Side-chain replacements in a minibinder against a Bacillota HNH endonuclease

Phe29 of the target, an HNH endonuclease from Bacillota, presented an aromatic ring to both helices of a 64-residue minibinder. The effects reported here come from a structural model, so structures and outcomes alike are plausible predictions that remain untested.

Target sequence: MKPHTTKRNKNFYITDGDITYLMLKNHRFAIVNTADVELIKAYTWCIEGTGYVMSRTMGNAVKLHRIIMSANKDEFVDHIDGDPLNNVRNNLRICRKQQNEFNQKIRCDNTSGYKGVSLIKKTGKYRAYINKDGKRIELGVYPNAELAAKVYNQKARELFGEYARINSIGRD

Starting binder: SRRRRLMAELREEAAELLEEIYEEMEKAAKEGGDEEEVAKAFEELARRLLRFFREKMKEIREAQ

Backbone model:
Amino acid sequence: MKPHTTKRNKNFYITDGDITYLMLKNHRFAIVNTADVELIKAYTWCIEGTGYVMSRTMGNAVKLHRIIMSANKDEFVDHIDGDPLNNVRNNLRICRKQQNEFNQKIRCDNTSGYKGVSLIKKTGKYRAYINKDGKRIELGVYPNAELAAKVYNQKARELFGEYARINSIGRD
Amino acid sequence: SRRRRLMAELREEAAELLEEIYEEMEKAAKEGGDEEEVAKAFEELARRLLRFFREKMKEIREAQ
Repeated sequence: MKPHTTKRNKNFYITDGDITYLMLKNHRFAIVNTADVELIKAYTWCIEGTGYVMSRTMGNAVKLHRIIMSANKDEFVDHIDGDPLNNVRNNLRICRKQQNEFNQKIRCDNTSGYKGVSLIKKTGKYRAYINKDGKRIELGVYPNAELAAKVYNQKARELFGEYARINSIGRD
Repeated sequence: SRRRRLMAELREEAAELLEEIYEEMEKAAKEGGDEEEVAKAFEELARRLLRFFREKMKEIREAQ
């Protein structure tokens, strides 16, 4: 039987309902949704010098908020309250630069906690969409964010295959 | 804001508690005897952390 040394490198998690505290070195902690723990527990997390939570477990440096939101290369993930240790989905939003003939702008989704899902503030419903080849494809409007996120996931798999970056949706 | 101040205080208090808990975990691992006794000690320390977070986050949610 081989000793398993990665057990000592894993982060400690304290779960209280929908919120989980991810314990970090130097007596620090990050906050995540409990539903995201299964997605992130394969990594060993630390705080980098800029304050973001990051891991090199998979070889390359990755950041926690980007993993949670399944961000691709042209997307930024913004912490709405400015606290890089607060990584609950309601505090995260996808932003991207949009460039036209005259200027460059940063456009951010209304917060929903899921990639390709935007809250429609007037109705409280959620719009699903997917970007392909620089164009936005509308996927419909849904009564809750999780349903819209599932629709996004299905379309992403159709367009980009089994390696599509999709939302992690709790037990589903 | 008051909410930001309370969060900063929470993080300071958490750091103090975590330092204490890590020291207790280290002591329990060294002195705890068999694996069952060490695991029970770690579970109790984890319960202390949960109680701390639950109480402090409640204060923050109720603050304006």

Binder helix 1 initially lay against the target's Phe29, Met23 and His27, with a salt bridge to Asp83. Helix 2 covered target strand residues Phe12, Ile14, Asp16, Tyr21, Met23 and Phe29. At each step, a script made two replacements in the best design so far, and the result was compared with that design.

Step 1. E19H and Y22R replaced two binder residues that rested on the target's His27. Predicted affinity decreased, and the pair was dropped. His19 maintained the contact, whereas Arg22 only grazed His27, so the lost aromatic packing may have been responsible.

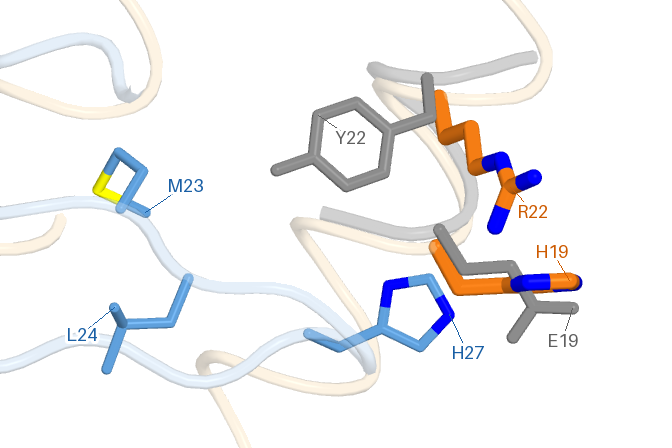
E19H and Y22R near target Met23, Leu24 and His27, with old side chains gray, new ones orange and target residues blue. Dashes in these pictures mark polar contacts in a single prediction; the text counts only contacts that most of the models share.

Step 2. E19K reversed a charge beside target His27, and E26D shortened a side chain with no lasting target contact. Predicted affinity increased, and both were carried forward. Lys19 still lay against His27, Asp26 remained free, and binder Arg4 gained a hydrogen bond to the backbone of target Asp81. That bond may have helped, although neither replacement could be credited alone.

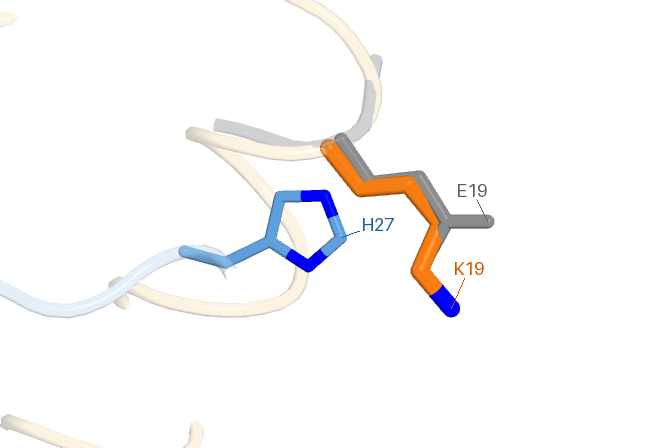
E19K beside target His27.

Step 3. E16V and E62A removed two binder glutamates, neither in regular contact with the target. Predicted affinity was essentially unchanged, and neither was retained. The new side chains also stayed clear of the target, which probably explained the indifference.

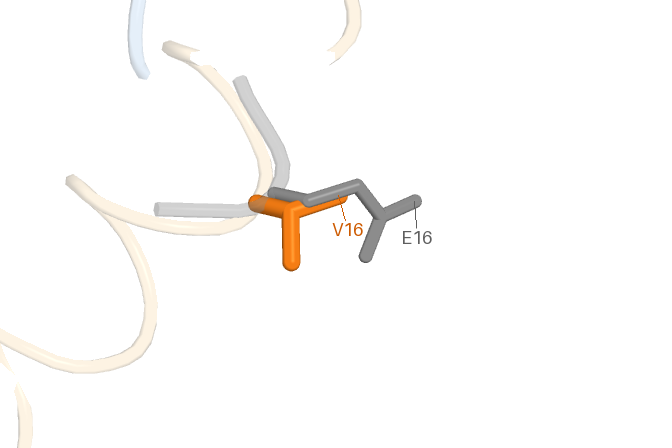
E16V, with no target residue close enough to draw.

Step 4. A14E altered an alanine packed against target Phe29, while D26Y altered an aspartate with no steady partner. A large decrease in predicted affinity ruled the pair out. The model could no longer place the binder reliably. Forcing a larger, charged group against the phenyl ring was a plausible cause, though Tyr26 may have contributed.

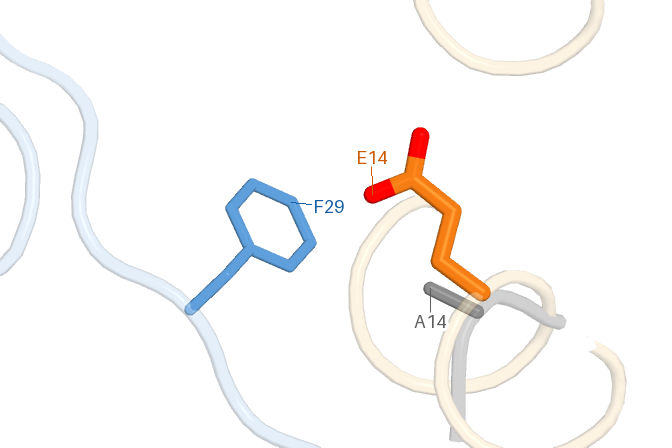
A14E beside target Phe29.

Step 5. L10M exchanged a leucine lying on target Phe29, and A39D added charge at a binder position without a stable contact. Predicted affinity increased, making this the best design so far. Met10 stayed on Phe29 and Asp39 reached target Lys2, while binder Met7 left Phe29. A flexible methionine may have fitted the ring better, or the acid may have suited the target's basic N-terminal region.

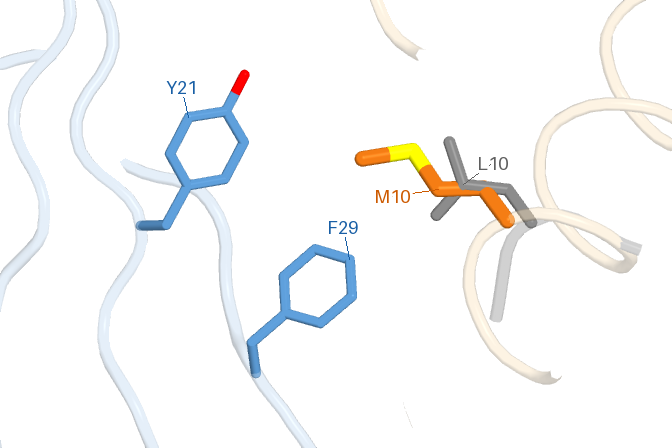
L10M with target Tyr21 and Phe29.

Step 6. E23D and L45R changed two binder residues that had no consistent contact with the target. The pair increased predicted affinity and was kept. Neither new residue engaged the target, but binder Glu35 and Asp39 formed salt bridges with target Lys10. Binder Met25 also met target Phe12, while Tyr22 left target His27. The benefit therefore seemed indirect, perhaps through a subtle change in how the helices sat.

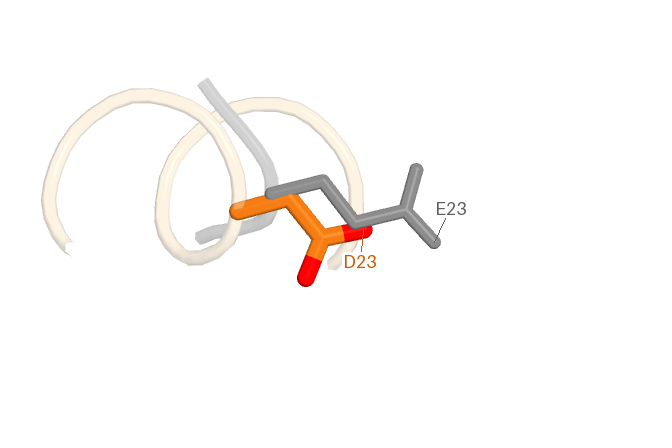
E23D, with no target residue within drawing range.

Step 7. A29R and R47P replaced a binder alanine and arginine, both lacking steady target contacts. Predicted affinity stayed about level, so the best design so far stood. Arg29 brushed target Lys7 and Arg8, Pro47 had no partner, and binder Asp39 gained contact with target Phe12. Proline usually disrupts helices, and the contacts did not explain its tolerance here.

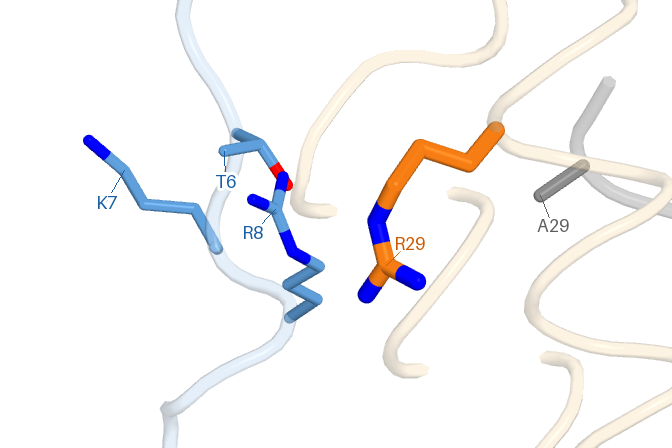
A29R near target Thr6, Lys7 and Arg8, with the old binder laid onto the new pose.

Step 8. Y22W enlarged a ring that by now rested on target Arg8, and L49Y replaced a leucine on target Ile14. Predicted affinity decreased sharply, and both were discarded. Trp22 lay against target Met23 and His27 instead, Tyr49 found no steady partner, and binder Phe53 lost target Met23. The bulkier rings probably disturbed the fit, despite new packing on target Tyr13 and Ile14.

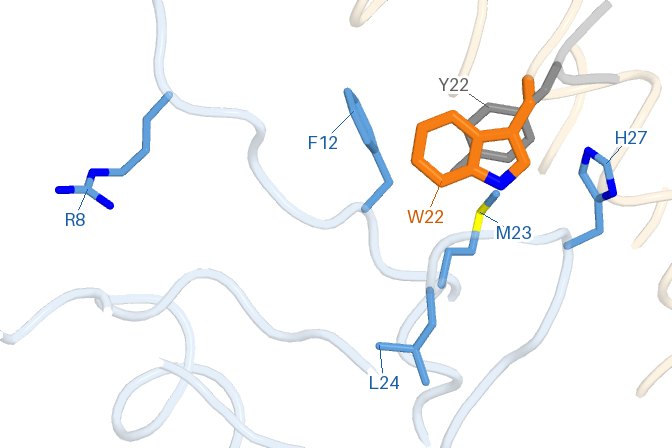
Y22W among target Arg8, Phe12, Met23, Leu24 and His27.

Step 9. Y22F and D26E altered two binder partners of target Arg8, the tyrosine packing against it and the aspartate now forming a salt bridge. These conservative replacements decreased predicted affinity greatly and were not kept. The binder shifted, Phe22 moved to target Phe12, and the bridges to target Arg8 and Lys10 disappeared. The tyrosine hydroxyl, the shorter acid, or both apparently helped hold this arrangement.

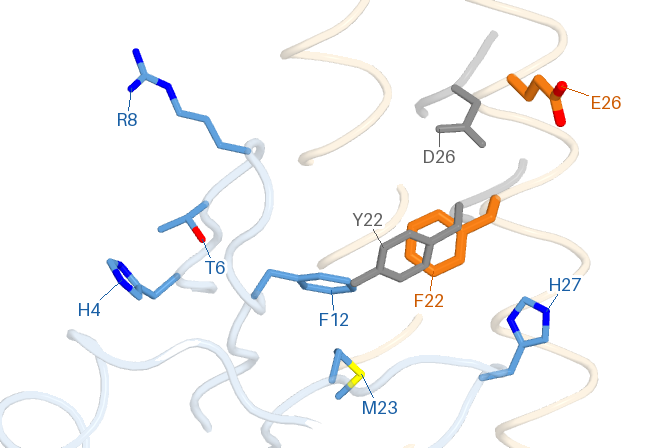
Y22F and D26E near target Arg8, Phe12, Met23 and His27.

Step 10. A15L enlarged an alanine at the edge of target His27, while F42Y added a hydroxyl to a ring touching target Phe12, Ile14 and Met23. The decrease in predicted affinity was large, and the pair was set aside. In a shifted pose, Leu15 reached His27, but Tyr42 retained only Phe12 and binder Ala14 left target Phe29. The hydroxyl may have suited this nonpolar patch poorly, or the leucine may have displaced helix 1.

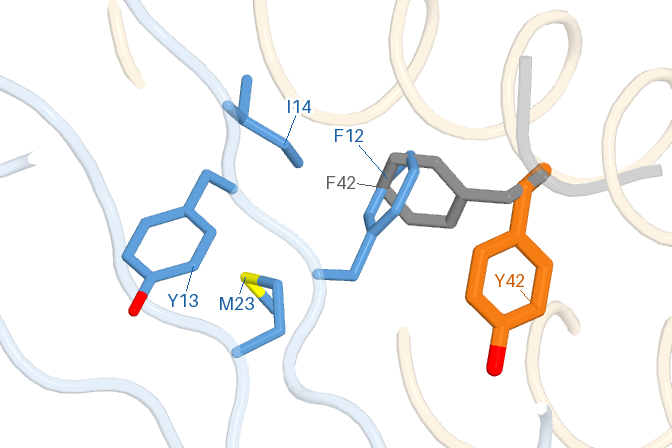
F42Y with target Phe12, Tyr13, Ile14 and Met23.

Step 11. R11H replaced an arginine that paired with target Asp83, hydrogen-bonded to the Phe29 backbone and lay against Phe29 and Leu85. F53I replaced a ring contacting target Ile14, Tyr21, Met23 and Phe29. Predicted affinity decreased steeply, and neither was adopted. The binder moved, His11 kept the packing but neither polar bond, and Ile53 held only Tyr21 and Phe29. Both side chains were probably too short for their predecessors' roles.

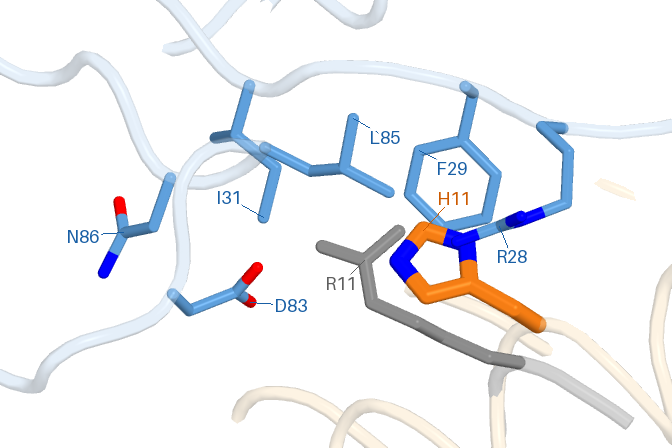
R11H with target Phe29, Asp83, Leu85 and neighboring residues.

Step 12. A15V added bulk where the binder skimmed target His27, and E35V removed an acid paired with target Lys10. This pair was rejected after a large decrease in predicted affinity. Val15 packed against His27, but Val35 had no partner and binder Asp39 also lost Lys10. Broken charge pairing was a likely cost, possibly compounded by valine's low helix propensity.

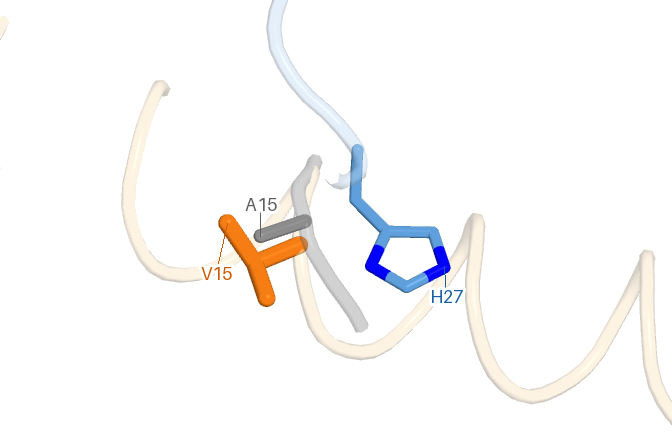
A15V beside target His27.

Step 13. A15I again changed the alanine bordering target His27, while V38E replaced a valine resting on target Phe12. Predicted affinity decreased, leaving the best design so far in place. Ile15 hardly met His27, Glu38 lost Phe12, and the repositioned binder gave up both bridges to target Lys10. A carboxylate was probably a poor substitute for nonpolar contact with the ring.

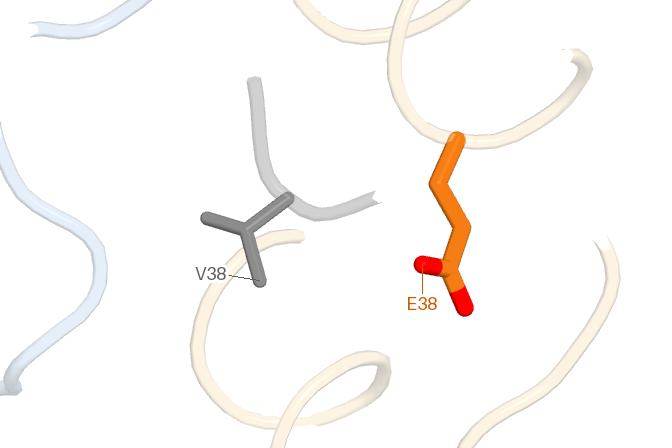
V38E, with the old binder laid onto the new pose and no target residue near enough to draw.

Step 14. L18F replaced a leucine set against target Met23, His27 and Arg28, and E35K reversed a charge facing target Lys10. Predicted affinity decreased substantially, so both were abandoned. Phe18 traded Arg28 for target Phe12, and both Lys10 bridges vanished. As in step 12, losing the acid probably mattered, although the larger ring may also have crowded its neighbors.

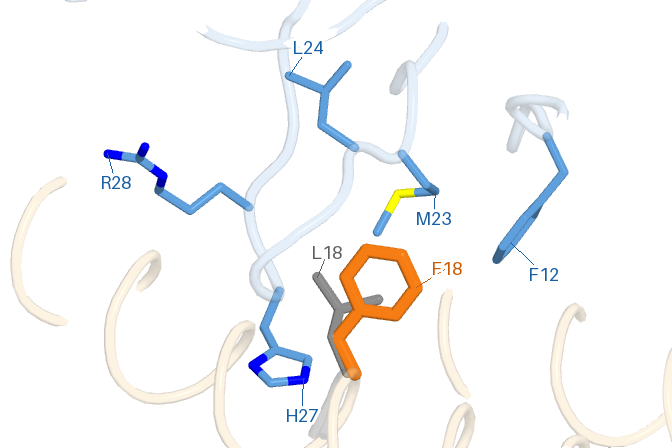
L18F among target Phe12, Met23, Leu24, His27 and Arg28.

Step 15. F42V and F53M removed two binder rings that shared target Ile14 and Met23, the first also touching Phe12 and the second Tyr21 and Phe29. A large decrease in predicted affinity followed, and neither was carried forward. The pose changed, Val42 lost steady contact, and Met53 no longer reached Ile14. The smaller side chains apparently covered the hydrophobic strands less fully.

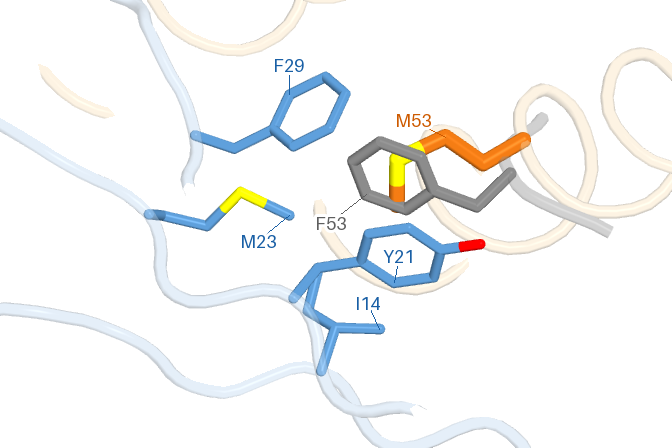
F53M with target Ile14, Tyr21, Met23 and Phe29.

Step 16. R4K changed an arginine now only glancing off target Asp81, while R11S shortened the arginine engaging target Phe29, Asp83 and Leu85. Predicted affinity decreased greatly, and the pair was discarded. Lys4 remained marginal, whereas Ser11 kept just a faint touch on Phe29. Together with step 11, this suggested a need for arginine's reach and charge at position 11.

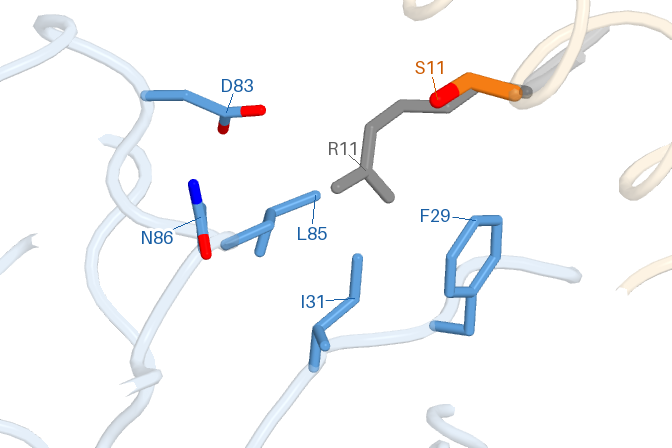
R11S with target Phe29, Asp83, Leu85 and neighboring residues.

The best design overall came from step 6 and carried L10M, E19K, E23D, E26D, A39D and L45R. Its predicted affinity was far higher than at the start, and its interface was modelled with confidence.

Final binder: SRRRRLMAEMREEAAELLKEIYDEMDKAAKEGGDEEEVDKAFEERARRLLRFFREKMKEIREAQ

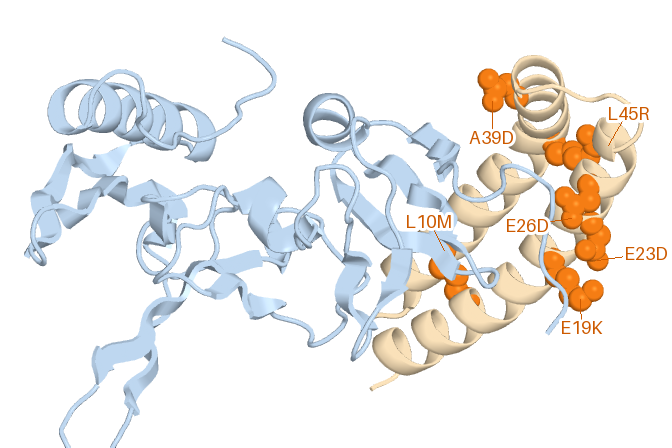
The final complex, with the target pale blue, the binder pale orange and side chains differing from the start as orange spheres.

The predictions favored a close-fitting hydrophobic center, although paired replacements left individual contributions uncertain. Binder Phe42 and Phe53 spanned the target's Phe12, Ile14, Tyr21, Met23 and Phe29, supported by nonpolar Leu18, Met25, Val38, Leu49, Leu50 and Met57. Binder Met10 and the small Ala14 sat against target Phe29.

Around this center, the predictions favored complementary charges. Binder Arg11 paired with target Asp83 and bonded to the Phe29 backbone, while binder Arg54 paired with target Asp16. Binder Glu35 and Asp39 met target Lys10, and binder Asp26 and Tyr22 met target Arg8.

The model argued against designs that shortened Arg11, removed the acid at 35, put charge at 14 or 38, enlarged residues 15, 18 or 49, or replaced the rings at 22, 42 and 53.